# Side-chain replacements in an antibody Fv modelled against a DUF2132 protein

A tryptophan, set in a helix beside a proline- and valine-bearing loop, is the most distinctive residue of this site on a DUF2132 domain-containing protein from Pseudomonadota.

Target sequence: MQADEPTATPHTLLAMPDSSAPAQRPQQARNPLHGLTLEAIVTQLADFYGWDDLGQRIPVRCFTHEPSVGSSLKFLRKTPWAREKVESLYLFMLRDQKRQDF

Starting Fv: VH: EVQLVESGGGLVQPGGSLRLSCAASGFTLEDYKMNWVRQAPGKGLEWVGEIRQEALGGTTHYAESVKGRFTISRDDSKNSLYLQMNSLKTEDTAVYYCARDPFVGFSRSSDDYGMDPWGQGTTVTVSS VL: DIVMTQTPLSLSVTPGQPASISCKSSQSLDEEDFYAQFNWVLQKPGQSPQRLIYENSKRASGVPDRFSGSGSGTDFTLKISRVEAEDVGVYYCMQGVSGRTFGQGTKLEIK

Modelled complex:
């Protein structure tokens, strides 16, 4: 089963929806992770949530047991199901950052 | 209330096609990976396939038993999920459910902790 | 594919007594991490399936604390400390590591 995107191919920039008018935003990017490295994603998640909270949300050893960006990358690059969870949480984090600005 | 409602099932001959729909309400479909699961009469549950959030590339994966014959799609503007079934076989006879994948990092979101909506199912019968 | 094997396939329990259901996977579901991508699903008679336990040991909303999940590697267990009449149905384990695979199901009935 090979439905994964090529490693190089995010499509377009995602504009994070803030509110109200989904009908007013027809041009959202298909992949908000375009141009982001896994390192950047993990770094931002760890900065935003902290390792303790991150490990509660995605309970994998690289987040709960002597966590670091390096050890996390090592695990996530070889573990597709975990990388999917990390990417999904990153999308949620972008919306959560927006909420906290209120 | 969080709900999923399947429709489009029916009686079809082998080699035929059907398109199933899954209407979501009470939550924003675009935030979730979604699944199709089926249950043949008197049998257990069988995963059919999945589709990721469109914002994360919208990629699909399928069980080997349906690969090449079934196609999952989504229309987030209509809060709807679809299953196109082609080249149907008698062994495809089942109740088909759509199911929401758990939210990643669930323990911090009240909307997603412990919620696990499966639809009511729609029956597909493949028979000559 | 990862095969999930449940035992027993059928279980008849006197109300108030404990019940235990085993699920074994053909591959370790997380050798380096205890937080297995492992779930239990319940299908009550005439109803759609519903999530019971996710991430091995976490109860879904509304699931009584008499239900508990545990295990690691290839061996996972669902326990019901005191079975009640509302617990009848078919219990499935499911892995989330590589695709999705369900066990065969365990039918729980009241004696």
């Amino acid at each position: 089963m090979q439905a994964d995107e090529p490693t190089a191919t995010p499509h377009t920039l995602l504009a994070m929806p803030d509110s109200s008018a989904p009908a007013q935003r027809p041009q959202q990017a298909r992949n908000p992770l375009h141009g982001l490295t896994l390192e950047a994603i993990v770094t931002q998640l760890a900065d935003f949530y902290g390792w303790d909270d991150l490990g509660q949300r995605i309970p994998v050893r690289c987040f709960t047991h002597e966590p670091s960006v390096g050890s996390s990358l090592k695990f996530l690059r070889k573990t597709p199901w975990a990388r999917e969870k990390v990417e999904s949480l990153y999308l949620f984090m972008l919306r959560d950052q927006k909420r906290q600005d209120f | 209330e969080v709900q999923l409602v399947e429709s489009g099932g029916g009686l079809v001959q082998p080699g035929g096609s059907l398109r199933l729909s899954c209407a979501a309400s009470g939550f924003t479909l675009e935030d979730y990976k979604m699944n199709w699961v089926r249950q043949a009469p008197g049998k257990g549950l069988e995963w059919v396939g999945e589709i990721r959030q469109e914002a994360l590339g919208g990629t699909t994966h399928y069980a080997e038993s349906v690969k090449g014959r079934f196609t999952i799609s989504r229309d987030d503007s209509k809060n709807s999920l679809y299953l196109q079934m082609n080249s149907l076989k008698t062994e495809d006879t089942a109740v088909y459910y759509c199911a929401r994948d758990p939210f990643v990092g669930f323990s911090r979101s009240s909307d997603d902790y412990g919620m696990d909506p499966w639809g009511q199912g729609t029956t597909v019968t493949v028979s000559s | 594919d990862i095969v999930m094997t449940q035992t027993p396939l059928s279980l008849s329990v006197t109300p108030g007594q404990p019940a235990s259901i085993s699920c074994k996977s053909s591959q370790s579901l997380d050798e380096e991490d205890f937080y297995a991508q492992f779930n239990w699903v319940l299908q009550k008679p005439g109803q759609s399936p519903q999530r019971l336990i996710y991430e091995n040991s976490k109860r879904a909303s509304g699931v009584p604390d008499r239900f508990s999940g545990s295990g690691s590697g290839t061996d996972f267990t669902l326990k019901i400390s005191r079975v009640e009449a509302e617990d009848v149905g078919v219990y499935y384990c499911m892995q989330g590591v590589s695709g999705r695979t369900f066990g065969q199901g365990t039918k729980l009935e009241i004696k």

All structures and effects on binding described here were computational estimates, and none was measured. Binder residues carry the prefix H: (heavy chain) or L: (light chain) and are numbered sequentially along each chain. Unprefixed residues belong to the target. Each step was compared with its parent, the best design up to that point.

In the starting model, the light chain faced Trp81 and the loop bearing Pro59, Val60 and Arg61. The heavy chain lay along the helical stretch from Glu84 to Arg95, mixing salt bridges with nonpolar packing.

## CDR-H2 and the acidic part of CDR-L1

Step 1 combined H:L56K/L:E32V, which was predicted to leave the Fv a far poorer binder than its parent. H:Leu56 had rested against Leu33, Glu87, Ser88 and Leu91, while L:Glu32 had formed a salt bridge with Lys78. The variant could not be placed reliably on the target. Putting a charge beside the target's leucines may have been costly, as may removing the acid, but the replacements were not tested separately. Neither was kept.

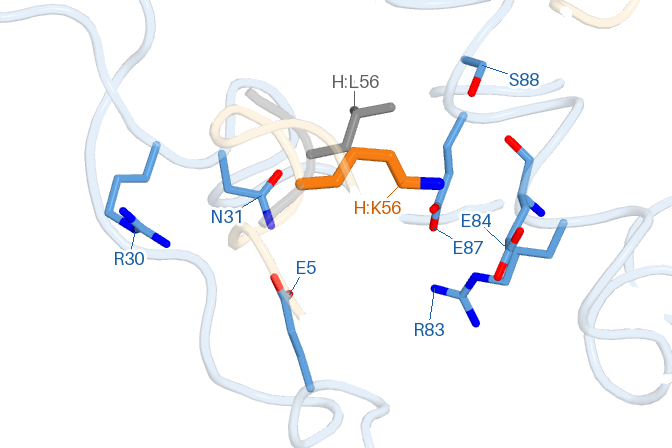
H:L56K laid onto the parent's pose near Glu84, Glu87 and Ser88, with the old side chain in gray, the new one in orange and target residues in blue. Each close-up shows one of several predicted models, with close polar atoms joined by dashes; the text counts only contacts that most of the models share.

In step 2, H:A55Y appeared unfavorable to modelled binding and was dropped. The methyl group of H:Ala55 had fitted against Pro32 and Leu91. No dependable pose emerged for the tyrosine variant, so a lack of room for the ring remained only an inference.

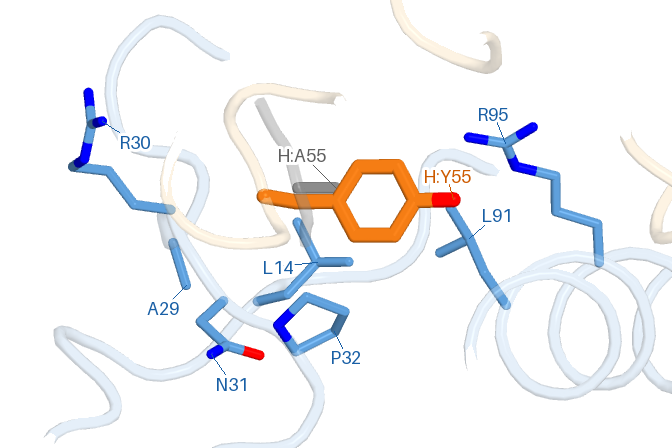
H:A55Y laid onto the parent's pose, with Pro32, Leu91 and Arg95.

According to the prediction, the H:G57N variant of step 3 bound about as well as the parent. The backbone of H:Gly57 had been hydrogen-bonded to that of Arg30, whereas asparagine only grazed Thr12, Leu13 and Asn31. As the pose shifted, H:Leu56 left Ser88, but L:Asp33 gained a backbone hydrogen bond with Arg61, and L:Phe34 met Phe75 and Trp81. Gains and losses may have cancelled, and glycine was retained.

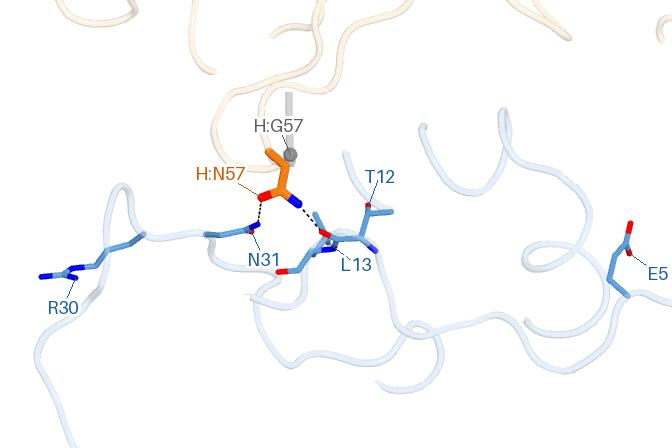
H:G57N with Thr12, Leu13, Arg30 and Asn31.

Step 4, H:E54G/H:L56G, was predicted to give a poorer binder and was discarded. It removed the side chains that had paired with Arg30 and covered the patch around Leu33 and Leu91, and the resulting pose was uncertain. The glycines may also have loosened the loop. Both variants lacking H:Leu56 had thus fallen behind, which suggested that the leucine mattered, although each carried a second replacement.

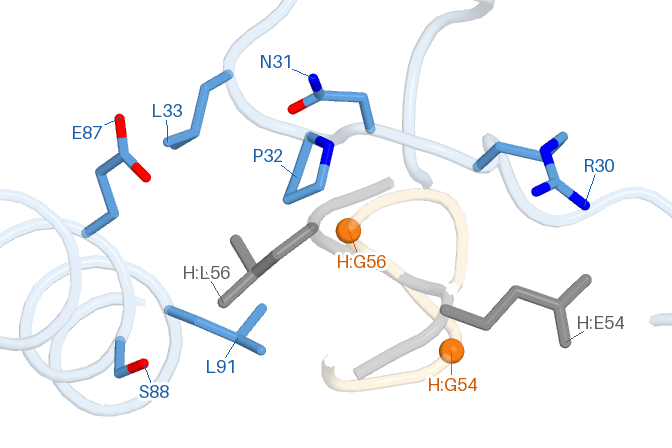
H:E54G/H:L56G laid onto the parent's pose, with Arg30, Leu33, Glu87 and Leu91.

## CDR-L1 near Trp81

In step 5, L:A36L appeared favorable to computed binding, and the variant became the parent. L:Ala36 had made no consistent contact, whereas leucine reached Pro59, Val60 and Trp81. Its longer, branched side chain probably covered a nonpolar surface beyond the reach of a methyl group. The pose also adjusted: L:Glu32 gained packing with Lys78 and a hydrogen bond to Thr79, and L:Phe34 met Trp81, while L:Tyr35 drew back from Pro59 and L:Val97 from Trp81.

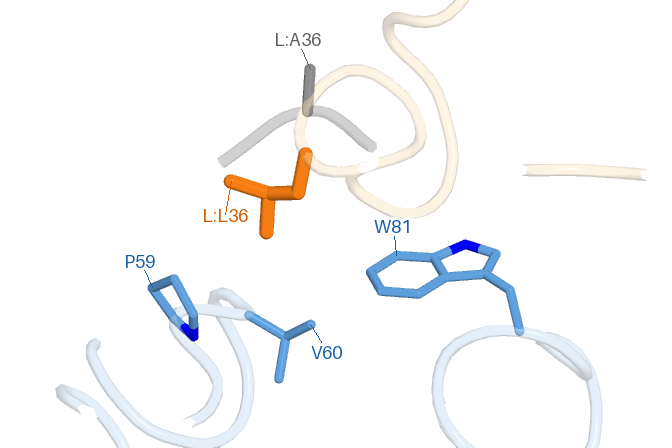
L:A36L with Pro59, Val60 and Trp81.

## CDR-H1 and CDR-H3

The H:Y32A variant of step 6 was predicted to bind much like the parent and was not adopted. Neither tyrosine nor alanine held a steady contact with the target, which may explain why the ring was dispensable. A shift in pose cost the packing of H:Arg108 against Asp53 and the hydrogen bond from L:Glu32 to Thr79, without evident penalty.

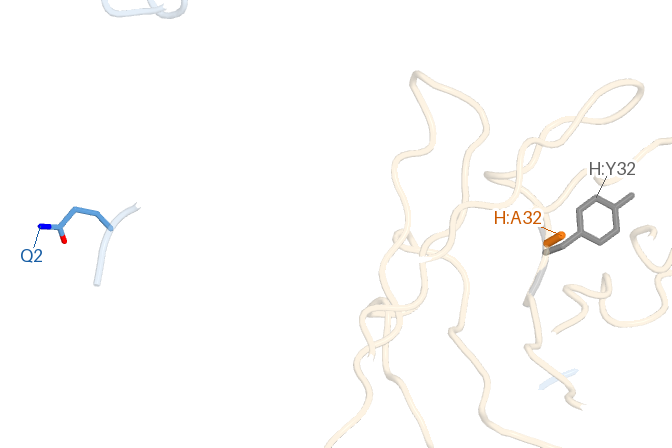
H:Y32A with the target's Gln2.

In step 7, H:D112Q left predicted binding essentially unchanged, and the parent stood. The aspartate had no regular partner on the target, and glutamine merely brushed Arg57 and Phe92. H:Phe106 moved off Phe92 and H:Arg108 lost its salt bridge with Asp53, suggesting that this charge pair contributed little.

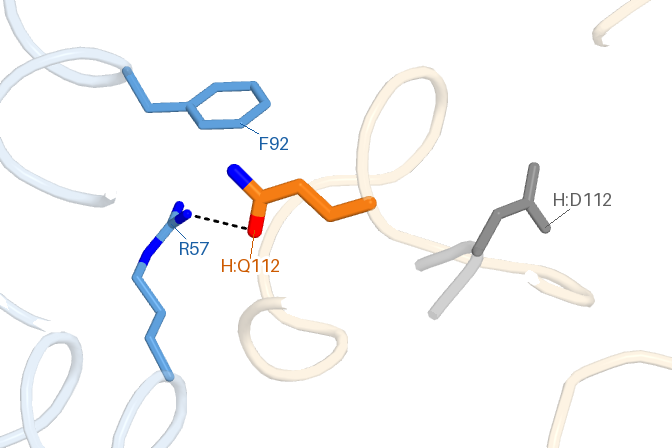
H:D112Q with Arg57 and Phe92, the parent laid onto the variant's pose.

## The light-chain loops and CDR-H1

In step 8, H:L29F/L:E32D appeared to favor binding in the model, and both replacements were carried forward. Neither H:Leu29 nor H:Phe29 engaged the target steadily. L:Glu32 had contacted Phe75, Lys78 and Thr79. The shorter aspartate gave up the Lys78 salt bridge, lay against Val60, Phe75 and Trp81, and hydrogen-bonded to the Arg61 backbone.

In the shifted pose, L:Phe34 met Arg61 and L:Tyr35 met Ile58 and Pro59, while L:Asp33 released Val60 and the Arg61 backbone, and H:Phe106 left Phe92. A reseated CDR-L1 could account for the gain, but so could an indirect effect of H:Phe29 on the shape of CDR-H1.

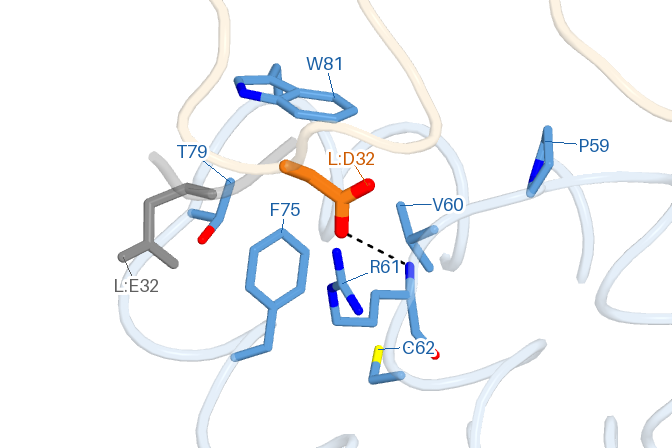
L:E32D with Val60, Arg61, Phe75 and Trp81.

According to the prediction, the L:V97F variant of step 9 bound worse than the parent, so valine stayed. Both side chains lay against Trp81 from CDR-L3. With the larger ring, however, L:Asp32 lost Trp81 and L:Tyr35 lost Ile58, although the H:Phe106 backbone gained a hydrogen bond to Arg57. The extra bulk found no new partner and may have displaced CDR-L1.

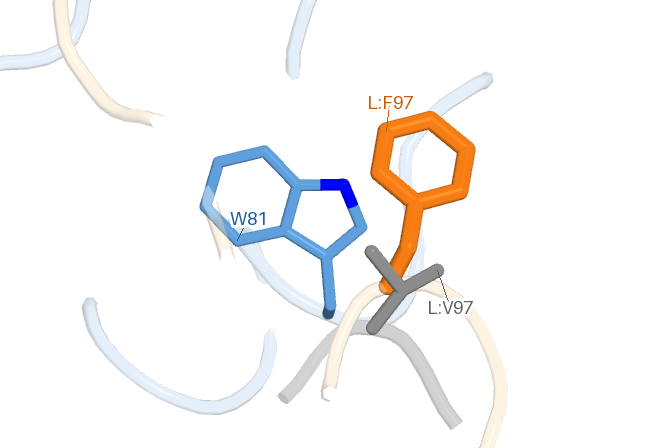
L:V97F with Trp81.

## CDR-H3 and CDR-L1

Step 10, H:F103E, was predicted to leave binding about the same and was not retained. In this parent H:Phe103 only skimmed Lys85, and glutamate likewise skimmed Lys85 and Ser88 without forming a salt bridge. H:Phe106 settled against Ser88, Leu89 and Phe92, perhaps offsetting the contacts that L:Asp32 lost with Val60, Arg61 and Trp81.

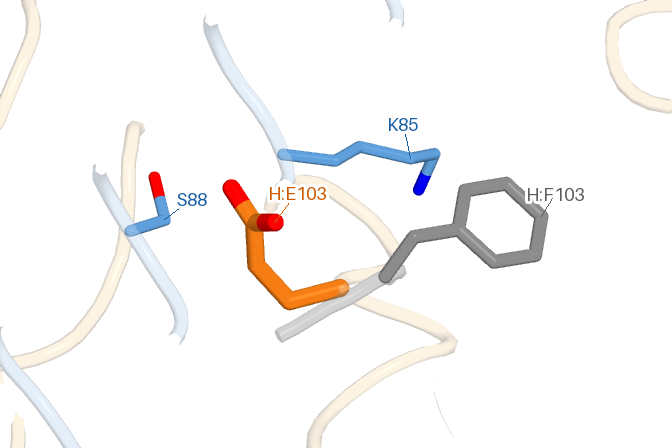
H:F103E with Lys85 and Ser88, the parent laid onto the variant's pose.

In step 11, L:F34A appeared favorable to predicted binding and was carried forward. L:Phe34 had leaned on Arg61, whereas alanine made only glancing contact with Trp81, so the local contacts did not explain the gain. The Fv took up a different pose, in which L:Asp32 paired with Lys78, L:Asp33 paired with Arg61, and H:Phe103 lay against Phe92. Removing the ring may have allowed this arrangement.

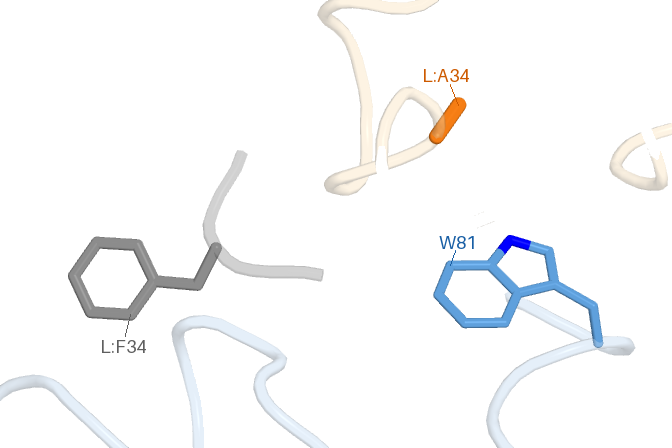
L:F34A with Trp81, the parent laid onto the variant's pose.

## Loops and framework across both chains

The H:G57P/L:S98R variant of step 12 was computed to bind much as the parent did and was set aside. H:Gly57 had only brushed Gln28, and proline made no lasting contact. Neither serine nor arginine engaged the target from CDR-L3. Although the pose shifted, both positions were probably too peripheral for the added rigidity or charge to matter.

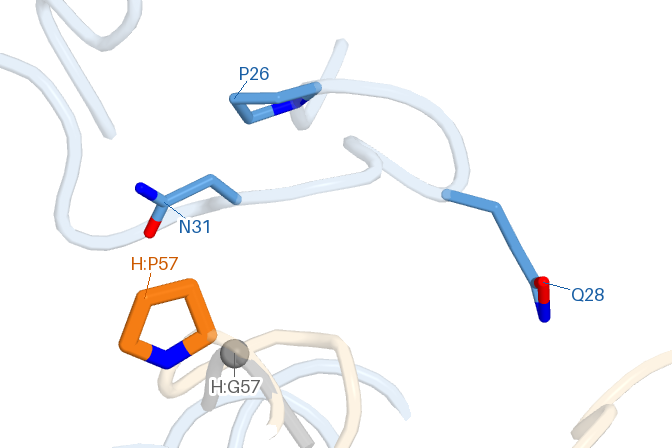
H:G57P with Pro26, Gln28 and Asn31.

In step 13, H:F103H was predicted to yield an equivalent binder, and phenylalanine was kept. Histidine gave up the packing against Phe92 and scarcely reached Lys85. Meanwhile, H:Phe106 gained contact with Leu89 and a backbone hydrogen bond to Arg57, and H:Arg108 came against Arg57. As with glutamate at this position, the rest of CDR-H3 seemed able to compensate.

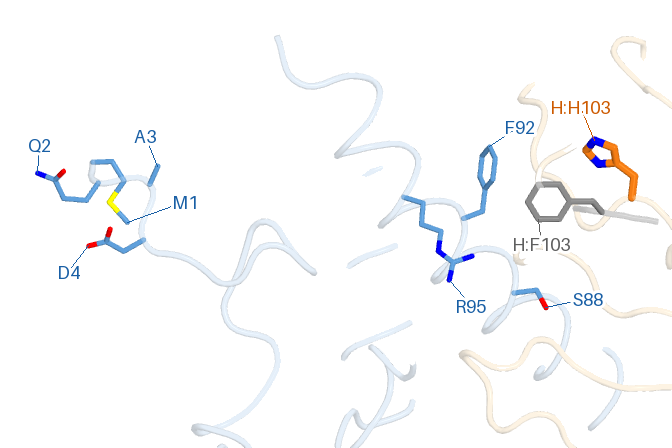
H:F103H with Ser88, Phe92 and Arg95.

In step 14, L:D32G/L:V97I appeared inconsequential for modelled binding and was not adopted. Glycine forfeited the Lys78 salt bridge and lightly touched Phe75, Thr79 and Trp81. Isoleucine, like valine in this parent, made only marginal contact with Trp81. Unless the replacements offset each other, the salt bridge was probably dispensable.

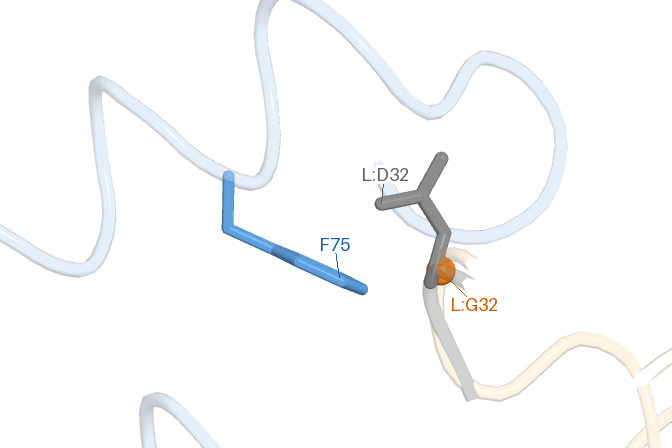
L:D32G with Phe75, the parent laid onto the variant's pose.

According to the prediction, the H:G105R/L:Y54F variant of step 15 bound about as well as the parent, which was retained. The hydrogen bond from H:Gly105 to Arg57 involved the binder's backbone and survived the replacement. The new arginine also lay against Arg57, where like charges may have cancelled any benefit from packing. The framework position had no steady target contact as either L:Tyr54 or L:Phe54.

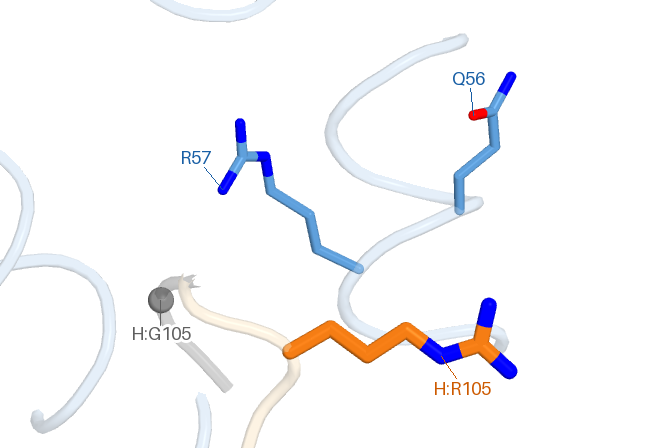
H:G105R with Gln56 and Arg57, the parent laid onto the variant's pose.

## The interface as a whole

The best design was that of step 11, carrying H:L29F/L:E32D/L:F34A/L:A36L. It was predicted to bind far better than the starting Fv, and its interface was modelled with confidence.

Final Fv: VH: EVQLVESGGGLVQPGGSLRLSCAASGFTFEDYKMNWVRQAPGKGLEWVGEIRQEALGGTTHYAESVKGRFTISRDDSKNSLYLQMNSLKTEDTAVYYCARDPFVGFSRSSDDYGMDPWGQGTTVTVSS VL: DIVMTQTPLSLSVTPGQPASISCKSSQSLDEDDAYLQFNWVLQKPGQSPQRLIYENSKRASGVPDRFSGSGSGTDFTLKISRVEAEDVGVYYCMQGVSGRTFGQGTKLEIK

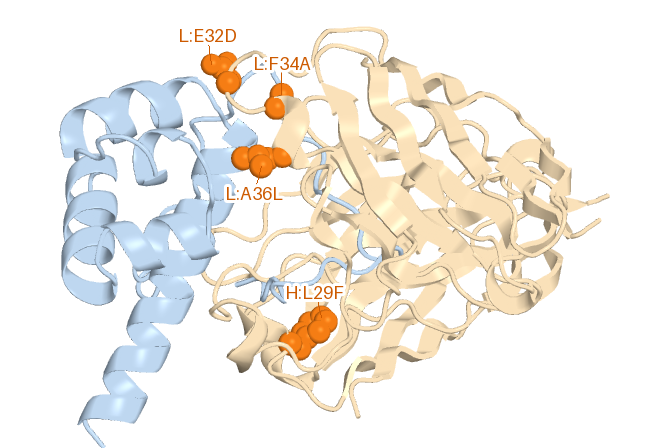
The final complex, with the target in pale blue, the binder in pale orange and the side chains that differ from the start as orange spheres.

On the light chain, the predictions favored an aliphatic side chain long enough to span Pro59, Val60 and Trp81, as L:Leu36 did, with L:Gln37 also against the tryptophan. Nearby they preferred smaller residues, L:Ala34 and L:Val97, to phenylalanine. The acids L:Asp32 and L:Asp33 matched Lys78 and Arg61, although the Lys78 pairing seemed optional.

On the heavy chain, they favored a small H:Ala55 against Leu91 and, on evidence from paired replacements only, a nonpolar H:Leu56 against Leu33 and Leu91. Salt bridges joined H:Asp31 to Arg95, H:Lys33 to Glu84 and H:Arg52 to Glu87, while H:Gln53 hydrogen-bonded to Ser88 and H:Val104 rested on Ile58 and Lys85. These residues were never varied, so their individual worth remained unknown. H:Gly57 and H:Phe103 tolerated the replacements tried. The predictions argued against aromatic bulk in place of H:Ala55, L:Ala34 or L:Val97 and, less directly, against exchanging H:Leu56 for lysine or glycine.